The problem at this site is mixed chemistry: a binder has to satisfy charged side chains, a glutamine, a methionine and the backbone of short strands and loops, all in one patch. The target is the biotin carboxyl carrier protein subunit of acetyl-CoA carboxylase from Gammaproteobacteria, and the binder is an antibody Fv. Nothing here is measured; every structure is predicted and every binding outcome inferred from it.

Target: HRTHHVASHQADASSGTVKAPMDGAIVEVRVQAGEHVSKGQLLLVLEAMKMEQPLTAGIDGIIKHVRVMAGDQVRNRQVLLEIE

Starting Fv: VH: DVQLQESGPSLVKPSQTLSLTCSVTGDSIKNRLWSWIRKFPGNRLEYMGFVNSNGRTYYNPSLKSRISITRDTSKNQYYLDLNSVTTEDTATYYCANNPLAYWGQGTLVTVSA VL: DIVLTQSPATLSVTPGNSVSLSCRASQSIEDLLHWYQQKSHESPRLLIKYADQLMSGIPSRFSGSGSGTDFTLSINSVETEDFGMYFCQQSYDAPWTFGGGTKLEIK

Predicted structure:
Amino acid sequence: HRTHHVASHQADASSGTVKAPMDGAIVEVRVQAGEHVSKGQLLLVLEAMKMEQPLTAGIDGIIKHVRVMAGDQVRNRQVLLEIE
Amino acid sequence: DVQLQESGPSLVKPSQTLSLTCSVTGDSIKNRLWSWIRKFPGNRLEYMGFVNSNGRTYYNPSLKSRISITRDTSKNQYYLDLNSVTTEDTATYYCANNPLAYWGQGTLVTVSA
Amino acid sequence: DIVLTQSPATLSVTPGNSVSLSCRASQSIEDLLHWYQQKSHESPRLLIKYADQLMSGIPSRFSGSGSGTDFTLSINSVETEDFGMYFCQQSYDAPWTFGGGTKLEIK
Repeated sequence: HRTHHVASHQADASSGTVKAPMDGAIVEVRVQAGEHVSKGQLLLVLEAMKMEQPLTAGIDGIIKHVRVMAGDQVRNRQVLLEIE
Repeated sequence: DVQLQESGPSLVKPSQTLSLTCSVTGDSIKNRLWSWIRKFPGNRLEYMGFVNSNGRTYYNPSLKSRISITRDTSKNQYYLDLNSVTTEDTATYYCANNPLAYWGQGTLVTVSA
Repeated sequence: DIVLTQSPATLSVTPGNSVSLSCRASQSIEDLLHWYQQKSHESPRLLIKYADQLMSGIPSRFSGSGSGTDFTLSINSVETEDFGMYFCQQSYDAPWTFGGGTKLEIK
């Protein structure tokens, strides 16, 4: 851990944006706005090519915007939810 | 399909704790977020809070530390406790799933001396 | 908290006519606005999610529009079964909040 420019490290920080890694259907959403999550926590499950794909948090934070519900069809790179 | 049913007393005295149960059928409560909402006389709705799949909770700050939401996964039930009630807590209480697509029937709780 | 202001408070309509119900947010909530119907002695029913996405089983005479701060629920050719309360709800920021409701009643 080296810190001499806190602002410059923030420019490289994960936005906390969780995007679909491929086209598919949302099977399960396990979080809601206002919830605190930890890095690695399961957030939602996407079904693609008949396989379930768990999507996990990339950072600690608070769930801000959840843009999908179970049953929704999503496209590759679609924003699914945001962590702050 | 998922069904939710509230149960508990219809009358609670001021300063007591209001305790309600939501019984869920058709899904395991371990897998989803489960909410409590109340509707006051005059049709104002208030989102009270939820318990998530890990057993963690979120509470509306308007209820401060008076609210507790817990669950018992072996009974497939989750619960609302609201402490130190006043007549202003008189409302119809609903349990619901996330994203509030399935709601229970609601139970009217009156807070009166 | 984000305040949702619904107008009008009461809307009287003759069946067969069309109506629009308004919901205005105190700040931008993007499209994270949902509409519910509640008839007498029933629980709220989710009609439209994310401003304009009609839920399965809801008649196509219902539609939603808007983004940011101004949202509209439209009912084309109101039927007698449509009378009741309508609420908007935002899921943009915690705590989730509801509008004060619009009562749709027969003229």

Numbering is sequential along each chain, not by an antibody scheme. Binder residues are marked heavy or light, and all others are the target's. The baseline is the best design so far.

## Design 1

We begin with heavy serine 53 to tyrosine and light tyrosine 92 to arginine. The serine grazes target Arg30, and the tyrosine rests on His65. The pair is expected to weaken binding. No reliable pose emerges, so the cause is unclear.

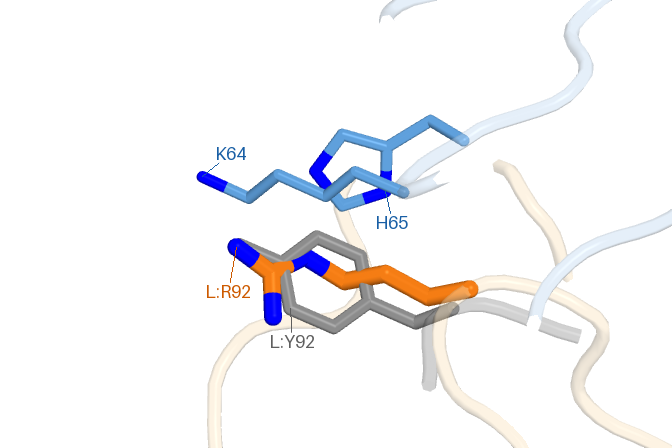
Light tyrosine 92 to arginine near Lys64 and His65, with the old side chain gray, the new one orange and target residues blue. These views use one predicted model apiece and draw its polar contacts as dashes; only those that persist from model to model count as bonds in the text.

## Design 2

Next come light aspartate 93 to glutamate and light tryptophan 96 to tyrosine. The aspartate forms a salt bridge with Lys64, while the tryptophan lies against Gln32. In the model, the pair appears beneficial and becomes the baseline. Light Tyr96 keeps the Gln32 packing, but light Glu93 only brushes Ala33 and Lys64. The salt bridge seems dispensable, though the contacts don't explain the gain.

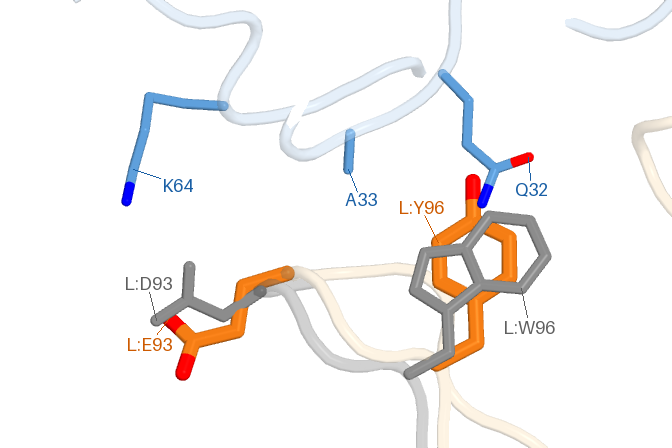
Light tryptophan 96 to tyrosine and aspartate 93 to glutamate, with Gln32, Ala33 and Lys64.

## Design 3

Heavy asparagine 98 to glutamine lengthens a CDR-H3 amide that packs and hydrogen-bonds with Gln32. Introducing it keeps predicted affinity about level, and the baseline stands. The glutamine shifts to Ala70 and heavy Ser53 settles against Arg30, perhaps offsetting the lost bond.

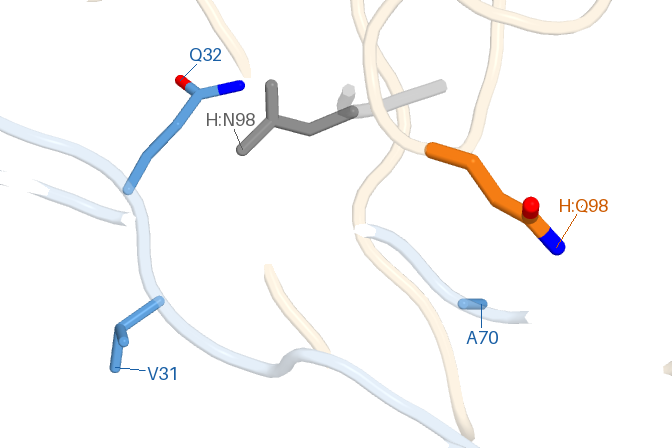
Heavy asparagine 98 to glutamine, with Val31, Gln32 and Ala70.

## Design 4

Heavy leucine 33 to isoleucine accompanies light leucine 32 to arginine. The heavy leucine covers Arg30, Val31 and Gln32, and the light one touches His65 and Arg67. Carrying both, the binder is predicted to bind far worse than the baseline. Its placement is uncertain; altered branching or a positive charge beside Arg67 could be responsible.

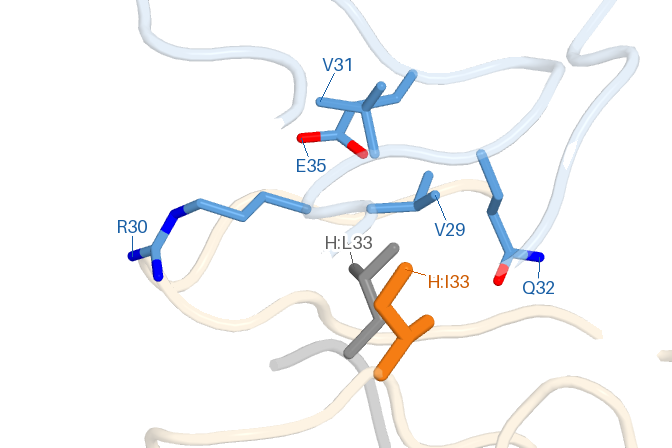
Heavy leucine 33 to isoleucine, with Arg30, Val31 and Gln32.

## Design 5

Light tyrosine 92 to lysine removes a ring from His65, to which this residue's backbone also hydrogen-bonds. Calculations indicate that it disfavors complex formation. The lysine still touches His65, but the backbone bond goes. A flexible chain probably supports the histidine less well than tyrosine does.

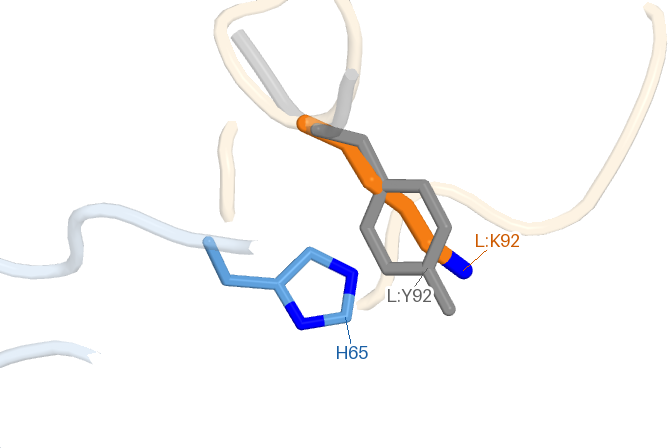
Light tyrosine 92 to lysine, with His65.

## Design 6

Light alanine 94 to serine adds a hydroxyl where CDR-L3 skims Ala33 and Gly34. It is expected to improve binding greatly, and is kept. The serine's own contacts stay marginal. Elsewhere, heavy Tyr58 gains packing on Glu35 and a bond to the His36 backbone, and light Tyr50 bonds to the Val66 backbone. The benefit may be indirect, through better seating of the Fv.

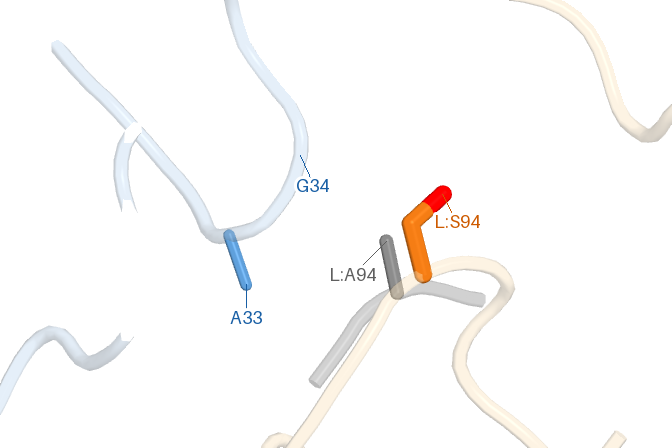
Light alanine 94 to serine, with Ala33 and Gly34.

## Design 7

Here we have light tyrosine 50 to leucine and light tyrosine 92 to asparagine. The first tyrosine spans Arg67, Val68 and Met69 and bonds to the Val66 and Val68 backbone; the second holds His65. Computationally, the pair appears detrimental. Light Leu50 retains only Arg67, and light Asn92 bonds to His65 without packing. Lost ring surface and backbone bonds are plausible causes.

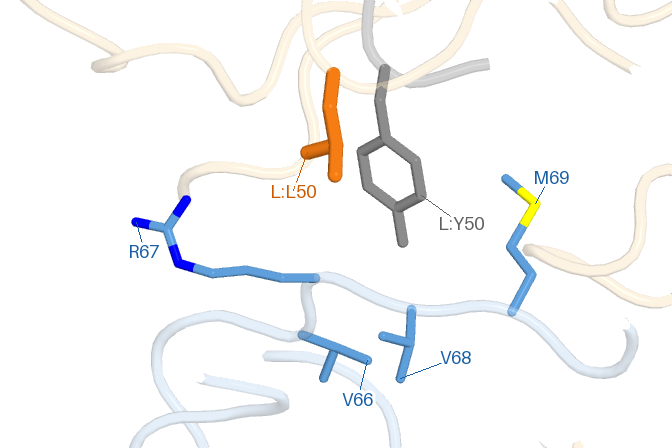
Light tyrosine 50 to leucine, with Val66, Arg67, Val68 and Met69.

## Design 8

Heavy serine 53 to tyrosine returns alone, at the fringe of Arg30. Introducing it lowers predicted affinity. The ring packs on Arg30 and bonds to the Leu42 backbone, but heavy Asn31 and heavy Leu33 lose Arg30, and heavy Tyr58 leaves Glu35. Its bulk seems to displace existing contacts.

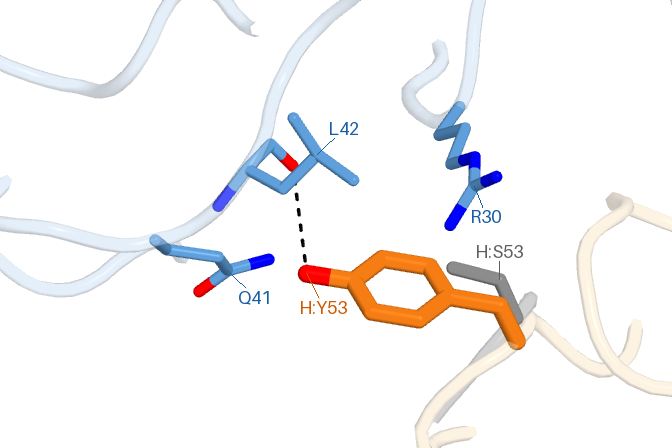
Heavy serine 53 to tyrosine, with Arg30, Gln41 and Leu42.

## Design 9

This design combines heavy leucine 33 to isoleucine, over Arg30 through Gln32, with light tyrosine 92 to arginine, at His65. Carrying them, the binder is predicted to fall far below the baseline. No dependable pose forms. The isoleucine, shared with design 4, is suspect but never tested alone.

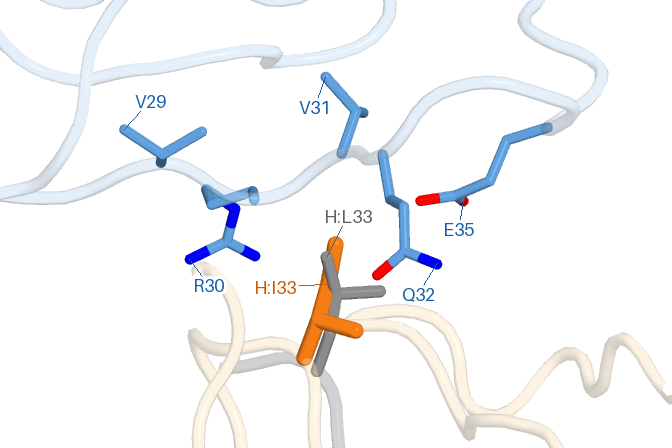
Heavy leucine 33 to isoleucine, with Val29 through Gln32 and Glu35.

## Design 10

Heavy asparagine 31 to tyrosine joins heavy tyrosine 58 to histidine. The asparagine bonds to Arg30, and the tyrosine contacts Glu35 and the His36 backbone. Calculations indicate that the pair disfavors association. Heavy Tyr31 only skims Glu28 and Arg30, heavy His58 moves to Gly34, and heavy Asn98 stops packing on Gln32. These losses may add up, but cannot be separated.

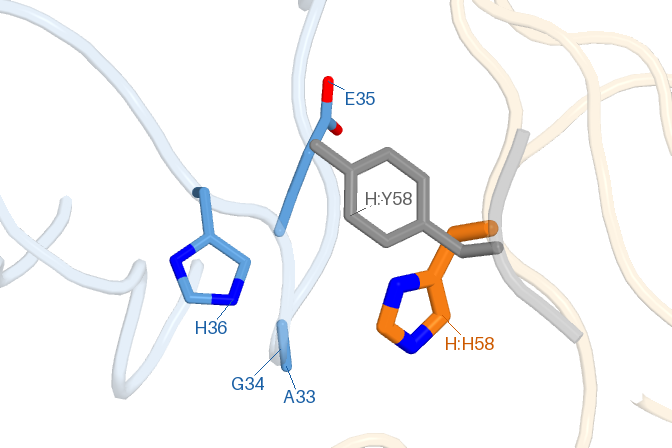
Heavy tyrosine 58 to histidine, with Gly34, Glu35 and His36.

## Design 11

Light tyrosine 96 to leucine swaps the ring against Gln32 for an aliphatic group. This is expected to weaken binding sharply. Leucine still touches Gln32, but heavy Tyr58 loses Glu35 and His36. A flat aromatic face may suit the glutamine's amide and help orient both chains.

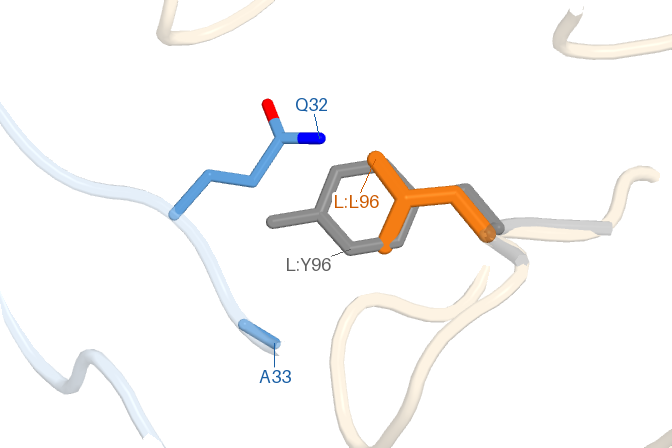
Light tyrosine 96 to leucine, with Gln32 and Ala33.

## Design 12

The replacements are heavy serine 53 to aspartate, light glutamate 30 to tryptophan and light tyrosine 96 to lysine. The originals respectively graze Arg30, pair with Arg67 and pack on Gln32. In the model, the set appears strongly detrimental, with no trustworthy pose. Removing both a salt bridge and the ring at Gln32 could explain that.

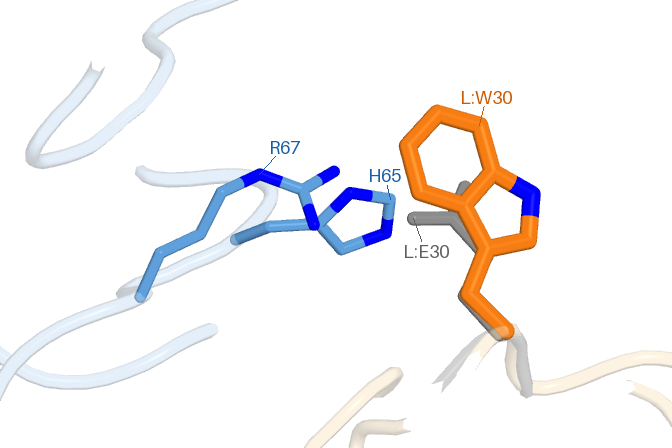
Light glutamate 30 to tryptophan, laid onto the earlier design's pose, with His65 and Arg67.

## Design 13

Heavy asparagine 54 to leucine comes with heavy proline 99 to serine. The asparagine brushes Gln41, and the proline sits on Met69. Introducing both raises predicted affinity, giving a new baseline. Those contacts persist, while heavy Arg32 gains a salt bridge to Glu28 and heavy Asn98 bonds to the Val29 backbone. Some contacts with Arg30 and Gln32 go. Removing proline may let CDR-H3 adjust, although neither replacement is isolated.

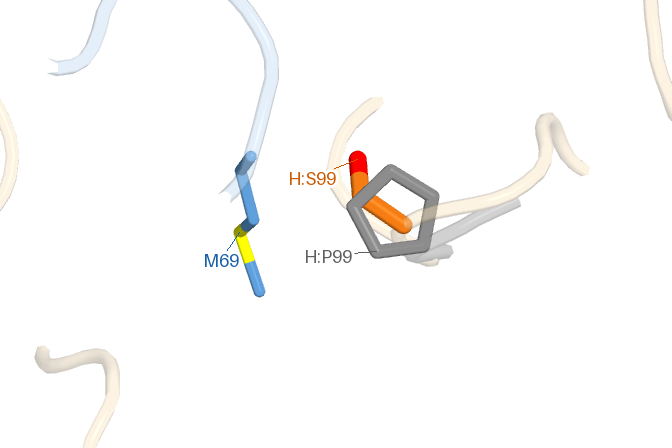
Heavy proline 99 to serine, with Met69.

## Design 14

Now come heavy leucine 33 to glutamate, heavy asparagine 98 to histidine and light serine 91 to leucine. The leucine covers Val31 and Gln32, the asparagine bonds to Gln32 and the Val29 and Val31 backbone, and the serine skims Ala33. Carrying these, the binder is predicted to bind far worse than the baseline. Heavy Glu33 bonds to Gln32 but sits near Glu35, heavy His98 packs without those hydrogen bonds, and light Leu91 makes no lasting contact. Charge repulsion and lost bonds likely contribute.

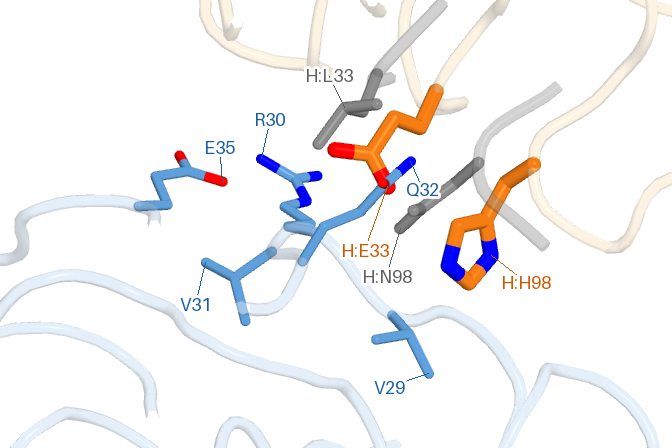
Heavy leucine 33 to glutamate and asparagine 98 to histidine, with Val29, Val31, Gln32 and Glu35.

## Design 15

Light tyrosine 92 to phenylalanine and light tyrosine 96 to glutamine alter the rings at His65 and Gln32. Calculations indicate that they disfavor the complex. Light Phe92 still holds His65, while light Gln96 trades packing for a hydrogen bond to Gln32. As in design 11, the missing ring is a likely cost.

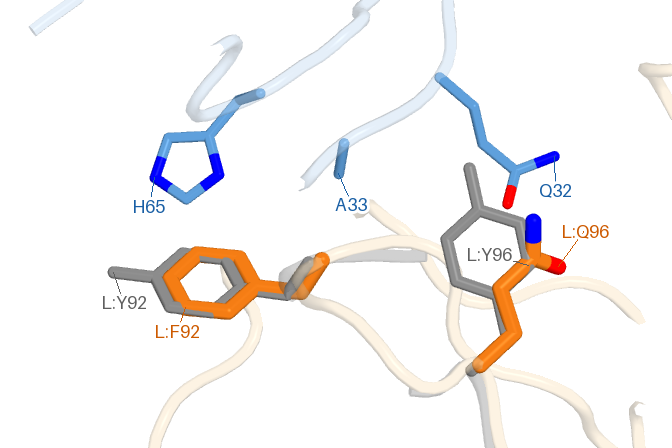
Light tyrosine 92 to phenylalanine and tyrosine 96 to glutamine, with Gln32 and His65.

## Design 16

Heavy tyrosine 58 to alanine, light glutamate 30 to isoleucine and light tyrosine 92 to histidine change the partners of Glu35 and His36, of Arg67, and of His65, respectively. Together they are expected to weaken binding. Heavy Ala58 loses contact, and both new light residues gather on His65. The broken Arg67 salt bridge may matter.

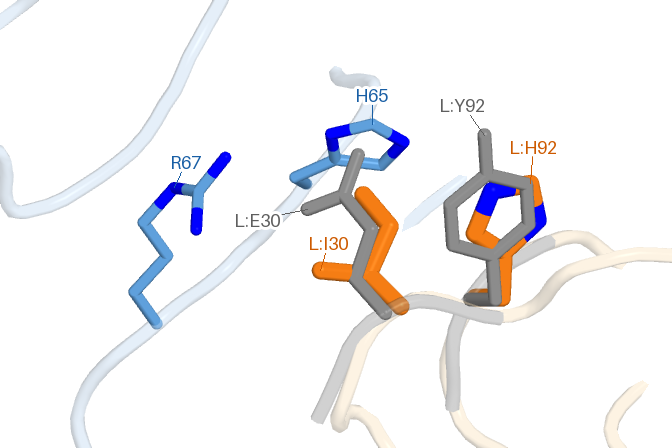
Light tyrosine 92 to histidine and glutamate 30 to isoleucine, with His65 and Arg67.

## Design 17

Heavy tyrosine 58 to glutamate is paired with heavy asparagine 98 to glycine. The tyrosine engages Glu35 and His36; the asparagine bonds to Val29, Val31 and Gln32. Computationally, this appears detrimental. Heavy Glu58 barely reaches Glu35, and heavy Gly98 barely reaches Gln32. Regained Arg30 contacts apparently cannot make up for the missing amide and added acid.

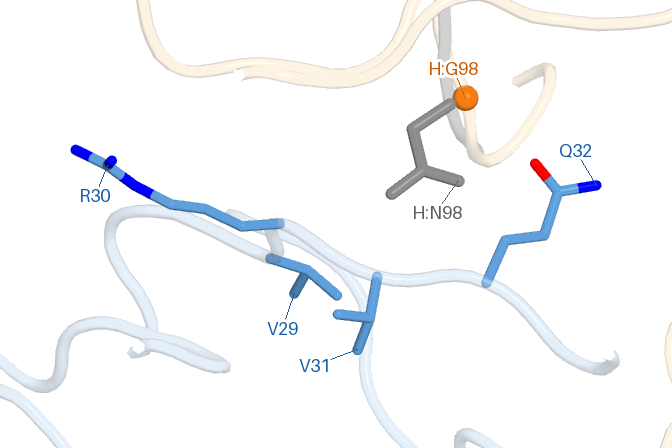
Heavy asparagine 98 to glycine, with Val29, Val31 and Gln32.

## Design 18

Heavy arginine 32 to asparagine, phenylalanine 50 to tyrosine and tyrosine 58 to glycine arrive together. The arginine pairs with Glu28, the phenylalanine covers Gln32 and Glu35, and the tyrosine engages Glu35 and His36. Introducing them raises predicted affinity, and they are kept. Heavy Tyr50 preserves the packing and heavy Asn31 regains its Arg30 bond, but the salt bridge and heavy position 58's contacts vanish. Those seem dispensable here; the contacts don't account for the gain.

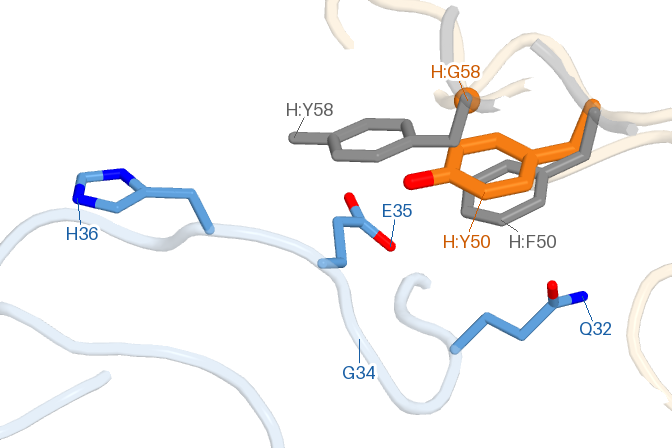
Heavy phenylalanine 50 to tyrosine and tyrosine 58 to glycine, with Gln32, Glu35 and His36.

## What the target wants

Design 18 is the overall best, carrying the replacements from designs 2, 6, 13 and 18. It is predicted to bind far better than the start, with a confidently modelled interface.

Final Fv: VH: DVQLQESGPSLVKPSQTLSLTCSVTGDSIKNNLWSWIRKFPGNRLEYMGYVNSLGRTGYNPSLKSRISITRDTSKNQYYLDLNSVTTEDTATYYCANNSLAYWGQGTLVTVSA VL: DIVLTQSPATLSVTPGNSVSLSCRASQSIEDLLHWYQQKSHESPRLLIKYADQLMSGIPSRFSGSGSGTDFTLSINSVETEDFGMYFCQQSYESPYTFGGGTKLEIK

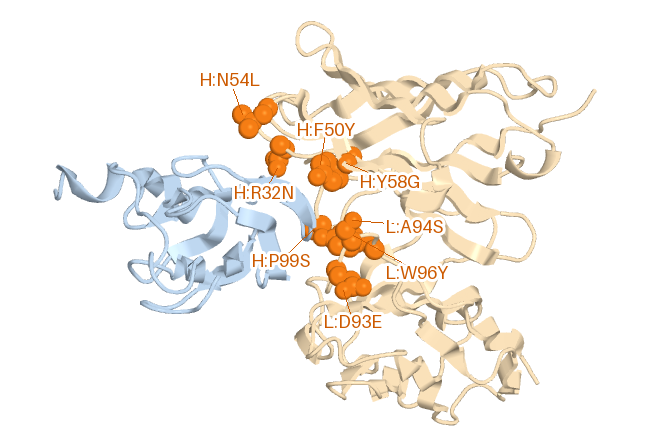
The final complex, with the target pale blue, the binder pale orange and side chains differing from the start as orange spheres.

Around target Gln32, the predictions favor rings at light 96 and heavy 50, leucine at heavy 33, and hydrogen bonds from heavy Tyr47 and heavy Asn98, the latter also reaching the target backbone. Heavy Asn31 and heavy Asn52 supply polar partners for Arg30 and Glu35.

From His65 to Met69, they favor tyrosines at light 92 and light 50, with light Glu30 opposite Arg67 and light Lys49 opposite Asp72. Serine at light 94 gives the clearest single computed gain, probably indirectly.

The predictions argue against giving up the rings at light 92 and 96 or putting tyrosine at heavy 53. Less certainly, since these come only in combinations, they discourage replacing heavy Leu33 or placing like charges beside Glu35 and Arg67.